# Side-chain replacements in a minibinder against a Sphingomonas SH3 domain-containing protein

The binder covered a mixed surface on its target, an SH3 domain-containing protein from Sphingomonas daechungensis. Two target helices, some strands and their adjoining loops presented aliphatic and aromatic side chains alongside lysines and an arginine. The 67-residue minibinder lay across them with its second and third helices.

Target sequence: MLLVDDRALVDFGGGEGKDAFRSAWELGSAGQSKVWDELKEALSLGCALRESVAVAPSFPSQLDPDADMFESALAVHPGALVRDKDGKALGKLDWEVVTVIELPEQGDARIKLADGREAYVAPGDLRSAADYRLTMERKSGAWKITAFVAGD

Starting binder: QSFSELLALLRKVFGSKGEAARFLVEEGIELVEEMQKEGKSEEEIEKTIDTIIEAIELLMKIDKALQ

Every structure and outcome here came from a predictive model, and binding was never measured. Each trial was built on and compared with the reference, the best design up to that point, and all replacements were in the binder.

Trial 1. A20S with E54Q ranked far worse than the starting design. In helix 2, A20 had rested against target I145, whereas serine hydrogen-bonded to the backbone of target W143. In helix 3, Q54 still touched target K40 but could not keep the glutamate's salt bridge. Binder T51 gained a hydrogen bond to target D37, yet the new polar contacts apparently did not repay the lost packing and charge pairing.

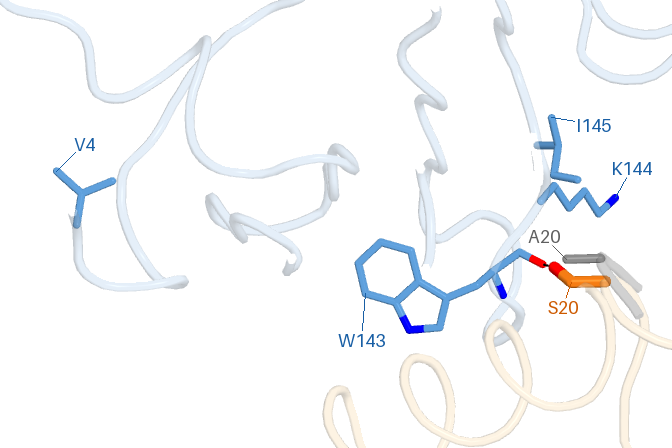
A20S near target W143, K144 and I145, with the old side chain gray, the new one orange and target residues blue. The close-ups each come from a single predicted structure, whose polar contacts are dashed; a bond that most other predictions lack is treated as absent in the text.

Trial 2. The combination of L24I, I52M and Q67M was predicted to be severely damaging. The model could no longer place the binder with confidence, so the new contacts were unknown. L24 had sat against target W36, L39 and I145, and I52 against W36, while Q67 had no consistent partner. All three new residues were hydrophobic, which suggested that shape mattered around W36.

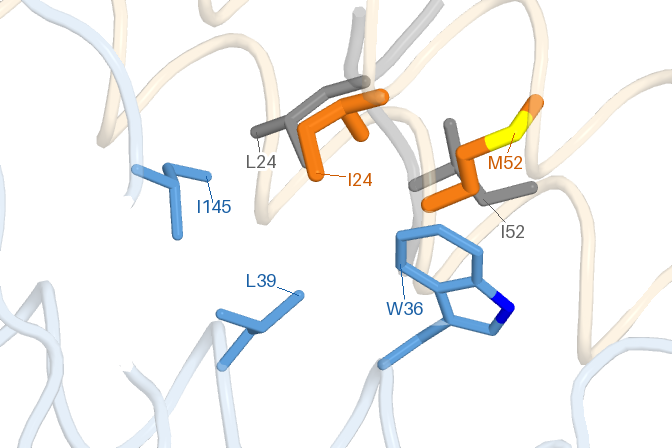
L24I and I52M with target W36, L39 and I145.

Trial 3. With L31Y, I52V and D63L, the design ranked better and became the reference. Tyrosine kept the leucine's contacts with target Q32 and W36, gave up S29, and added a hydrogen bond to the backbone of S33. V52 still met W36. In helix 3, D63 had only grazed target W143, but leucine settled against both W143 and M136, a nonpolar patch poorly suited to a carboxylate. Either Y31 or L63 could plausibly explain the gain.

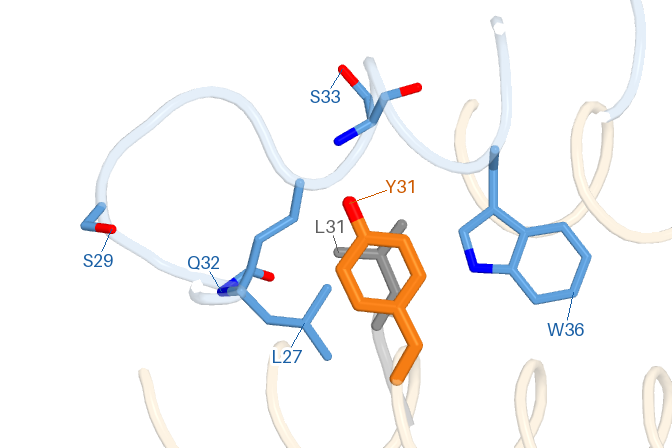
L31Y beside target S29, Q32, S33 and W36.

Trial 4. E27L and L66K made the design much less likely to bind, by the model. Binder E27 had formed salt bridges with target K18 and R22, which leucine exchanged for packing against F21 and W36. Near the end of helix 3, L66 had contacted target L49, A54 and W143, and lysine kept only L49. Removing a paired charge and putting another into a hydrophobic site could both have been costly.

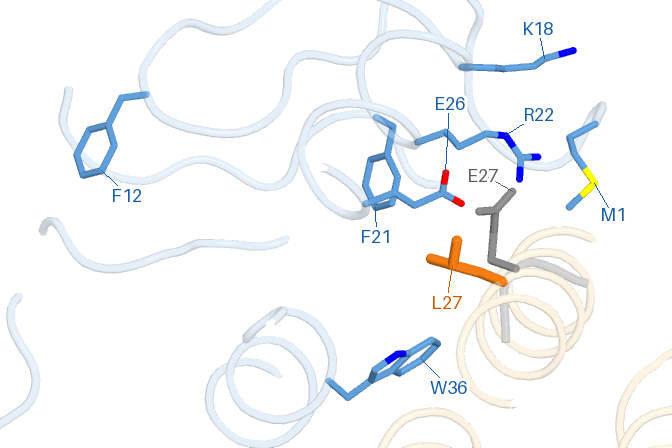
E27L among target K18, F21, R22 and W36.

Trial 5. V52I plus L59M was predicted to be tolerated, ranking about level with the reference, and was not kept. Isoleucine met target W36 just as valine had. M59 preserved the leucine's contacts with target L43 and M136 and also reached I145. Both sites seemed to allow some latitude among nonpolar side chains.

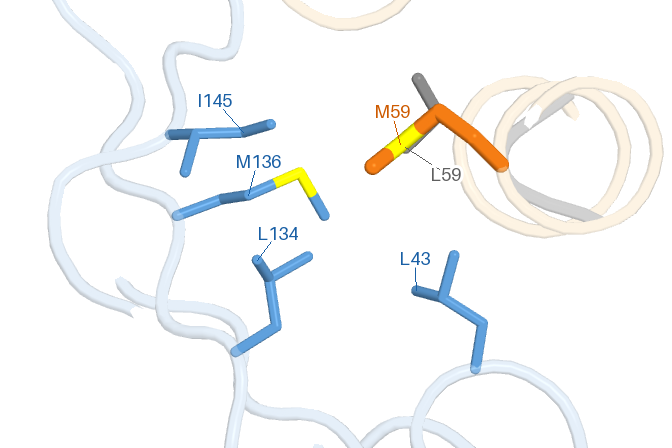
L59M with target L43, M136 and I145.

Trial 6. The design carrying S4N, L7G and Y31E ranked worse. Positions 4 and 7, in helix 1, had no regular target contact before or after. Glutamate at 31 retained target Q32 but lost the ring's packing on W36 and the hydrogen bond to S33. That was the visible loss, although glycine may also have destabilized helix 1.

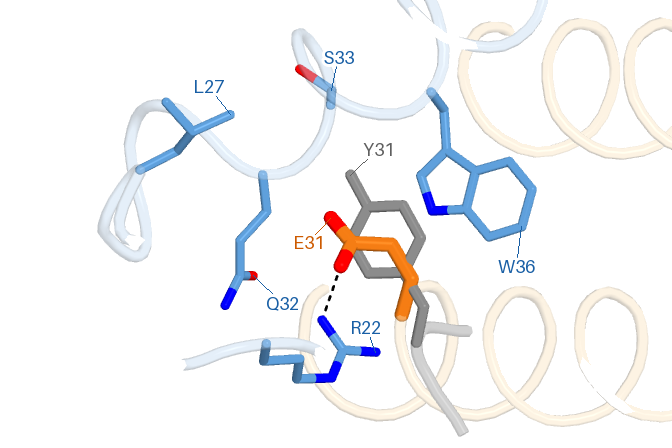
Y31E near target Q32, S33 and W36.

Trial 7. Y31H together with L58V was predicted to be strongly damaging. Histidine hydrogen-bonded to target W36 but reproduced neither the tyrosine's packing nor its bond to S33. L58 had spanned target K40, L43 and S44, whereas the shorter valine reached only L43. Both smaller side chains covered less of the target, a likely reason for the drop.

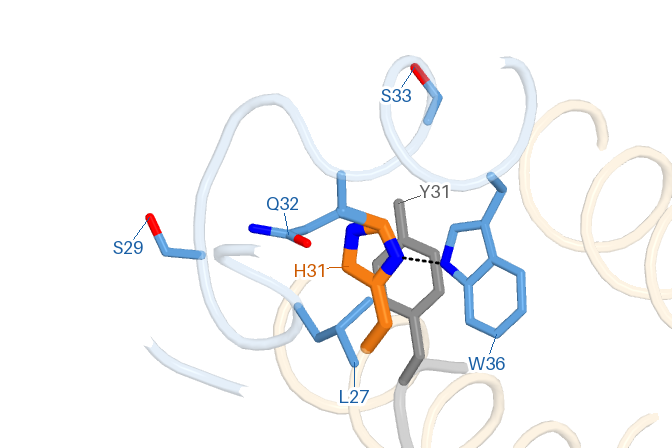
Y31H with target Q32, S33 and W36.

Trial 8. After E30D, L59E and L63I, the design ranked far worse, and its placement on the target became unreliable. E30 had paired with target R22, L59 had contacted L43 and M136, and L63 had contacted M136 and W143. Burying a carboxylate at 59 was the most obvious chemical liability, but the shortened acid and the reshaped residue 63 could not be excluded.

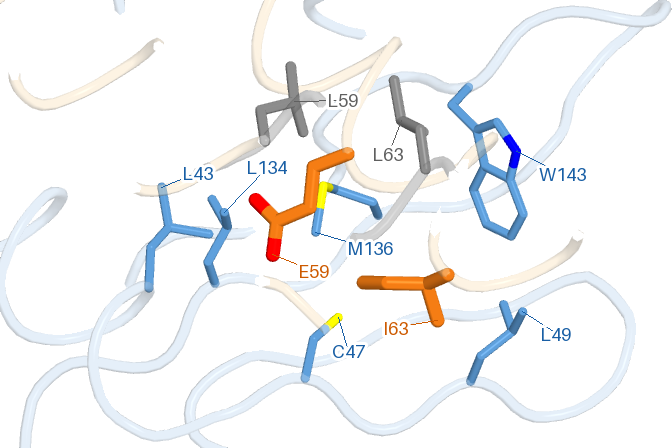
L59E and L63I with target L43, M136 and W143.

Trial 9. By the model, F23Y with E30R left the design less likely to bind. F23, in helix 2, had lain against target F12 and K18, while tyrosine contacted M1, L3, V4 and F21 instead. Arginine at 30 lost the salt bridge to target R22 and found no stable partner, as one might expect of like charges. Binder A20 also lost a backbone hydrogen bond to target W143.

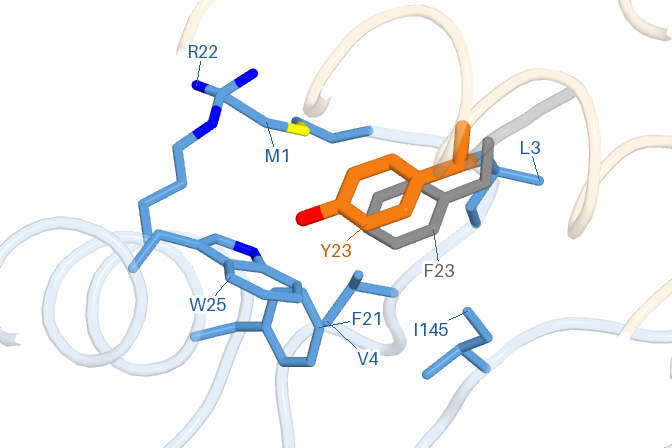
F23Y among target M1, L3, V4 and F21.

Trial 10. E19W and A20Q together ranked worse. At the start of helix 2, E19 had contacted target K144, and A20 had sat against I145 with its backbone bonded to W143. The binder shifted, leaving W19 on target L2 and Q20 only brushing L2 and L3, and binder L24 lost I145. The larger side chains probably could not fit this close approach to the strand.

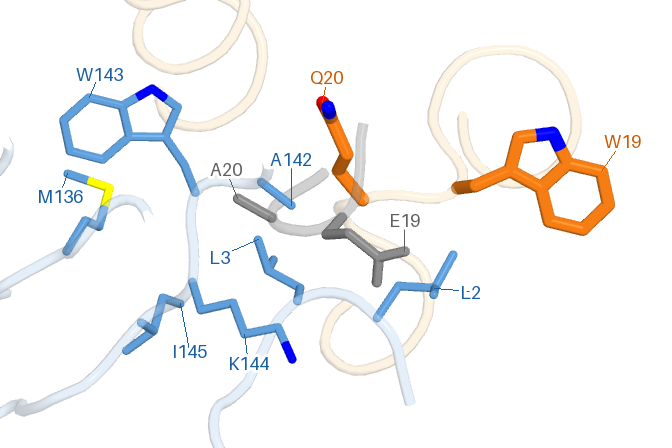
E19W and A20Q near target L2, L3, W143, K144 and I145.

Trial 11. F14N with L66I was predicted to be advantageous, and both were carried forward. Position 14, in helix 1, had no lasting target contact with either residue. Isoleucine at 66 kept target L49 and W143 but dropped A54. These contacts did not explain the improvement.

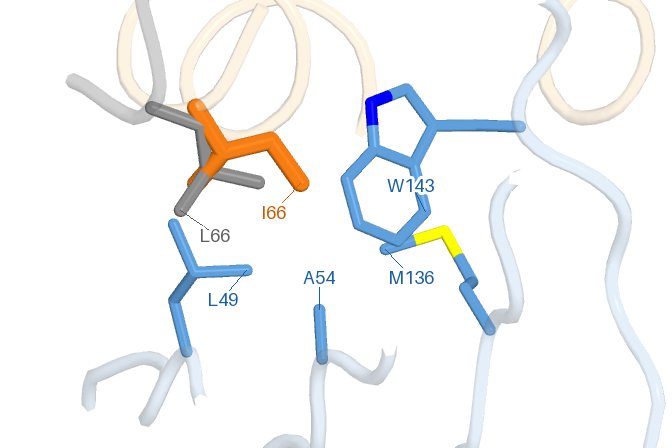
L66I with target L49, A54 and W143.

Trial 12. Introducing F23E and A55I made the design far less likely to bind, by the model. The phenylalanine had contacted target F12, K18 and F21, but glutamate left them and barely reached K144 and I145. I55 met the same target W36, L39 and K40 as alanine, while binder T51 and L58 lost contact with target D37 and K40, respectively. Loss of the ring and crowding at 55 may both have contributed.

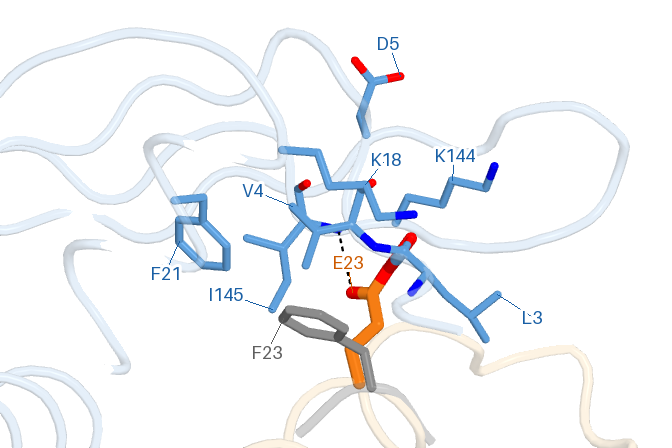
F23E near target K18, F21, K144 and I145.

Trial 13. The pair K17E and G18S ranked better and gave a new reference. Both lay in the loop before helix 2, and before and after, residue 17 only skimmed target G141, A142 and W143, and residue 18 only W143. Elsewhere, binder E19 gained a backbone hydrogen bond to W143, and L24 and E27 gained packing on target L39 and W36, although Y31 and A55 each lost a contact. The effect may have been indirect, through the seating of helix 2.

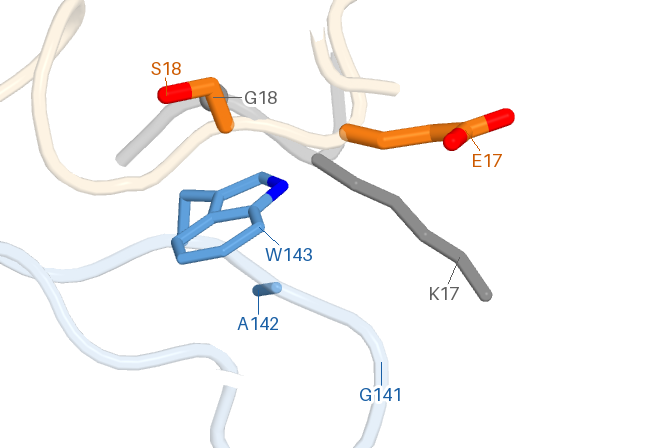
K17E and G18S beside target G141, A142 and W143.

Trial 14. E19Q combined with L24Q was predicted to be highly damaging. No dependable arrangement of the complex emerged. E19 had made a salt bridge to target K144, and L24 had filled the space by W36, L39 and I145. Glutamine offered neither the charge of the first nor the nonpolar surface of the second.

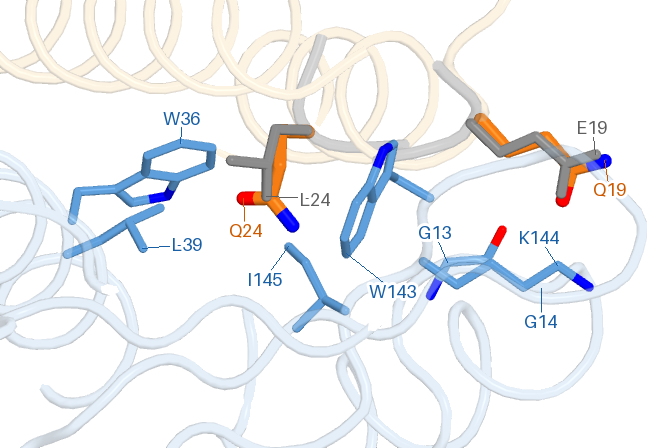
E19Q and L24Q with target W36, L39, K144 and I145.

Trial 15. A55Y and Q67W produced a design that ranked much worse. A55 had tucked against target L39 and K40, while tyrosine contacted W36 and K40, and nearby binder T51 lost W36. The terminal tryptophan spread over target L49, S52, R138 and W143, replacing a backbone hydrogen bond to R138. As in trial 12, bulk at 55 may have disturbed the fit of helix 3.

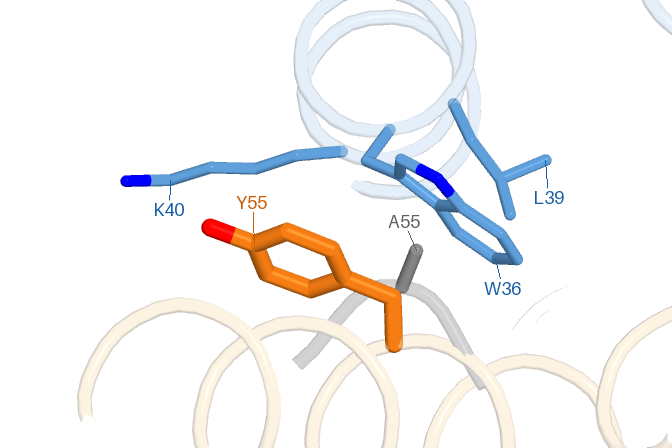
A55Y against target W36, L39 and K40.

Trial 16. With E27D and Q67E, the design was less likely to bind, by the model. Aspartate kept the charge at 27 but lost both salt bridges, to target K18 and R22, and scarcely touched W36, suggesting that it was too short. E67 lost the backbone hydrogen bond to target R138.

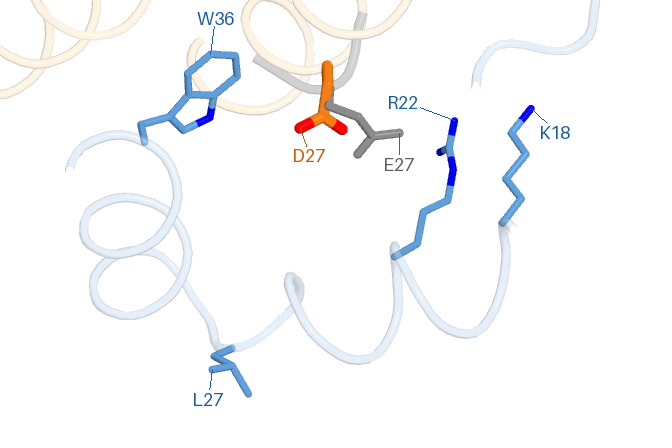
E27D with target K18, R22 and W36.

Trial 17. E44Q with I66M left the ranking essentially unchanged, and the reference stayed. Position 44, in helix 3, went from no regular contact to a marginal one with target G31. M66 held target L49 and W143 and regained A54, consistent with a site accepting several aliphatic shapes.

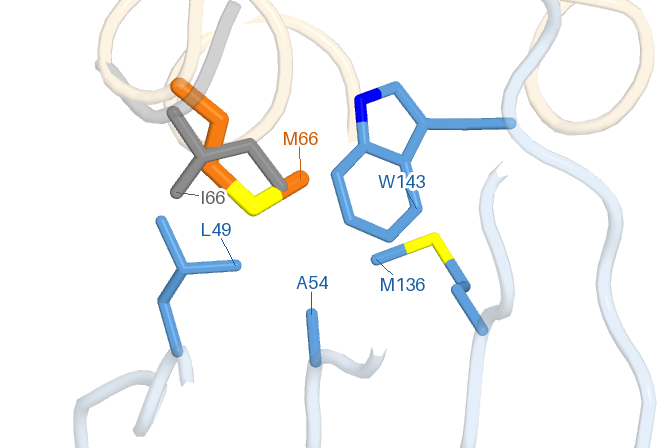
I66M with target L49, A54 and W143.

Trial 18. S18D, F23E and I66L were together predicted to be damaging. Binder D18 added a hydrogen bond to the backbone of target W143, and L66 kept the isoleucine's partners. E23, however, abandoned target V10, F12, K18 and F21 for slight contact with K144 and I145, and binder Y31 lost its hold on target A30 and G31. Losing the ring was again a likely cause.

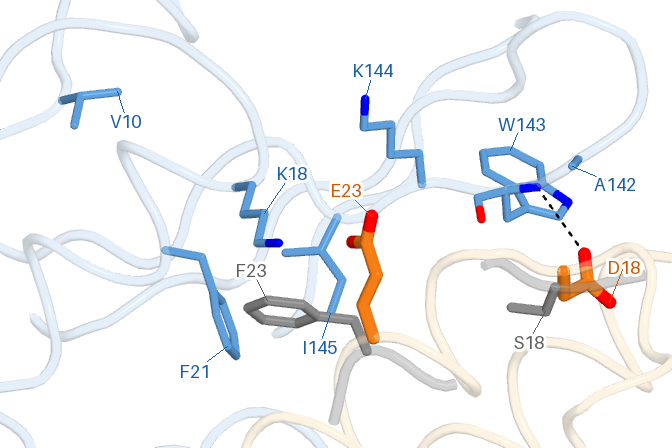
F23E and S18D with target V10, K18, F21 and W143.

The best design was that of trial 13, which ranked far better than the start and had a confidently predicted interface. It carried F14N, K17E, G18S, L31Y, I52V, D63L and L66I.

Final binder: QSFSELLALLRKVNGSESEAARFLVEEGIEYVEEMQKEGKSEEEIEKTIDTVIEAIELLMKILKAIQ

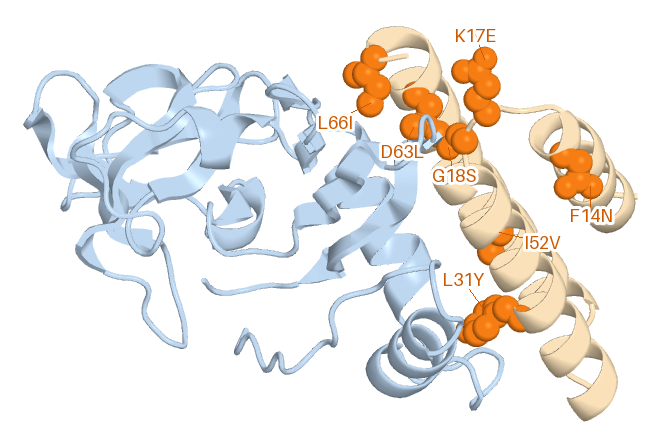
The final complex, with the target pale blue, the binder pale orange and side chains that differ from the start as orange spheres.

Replacements were always tested in groups, so preferences at single positions remained inferences. On helix 2, the predictions favored phenylalanine at 23 against target F12 and F21, leucine at 24 against W36, L39 and I145, and tyrosine at 31 to pack on W36 and hydrogen-bond to the adjacent loop. On helix 3, they favored leucine at 58 and nonpolar side chains at 52, 59, 63 and 66, covering the target from W36 through L43 and M136 to L49 and W143. Around this core they favored glutamates, with binder 19 facing target K144, 27 and 30 facing K18 and R22, and 54 facing K40, and small alanines at 20 and 55. By the model, the things to avoid were charged or polar groups at the hydrophobic positions, shortened or neutralized acids, and bulk where the helices came closest to the target.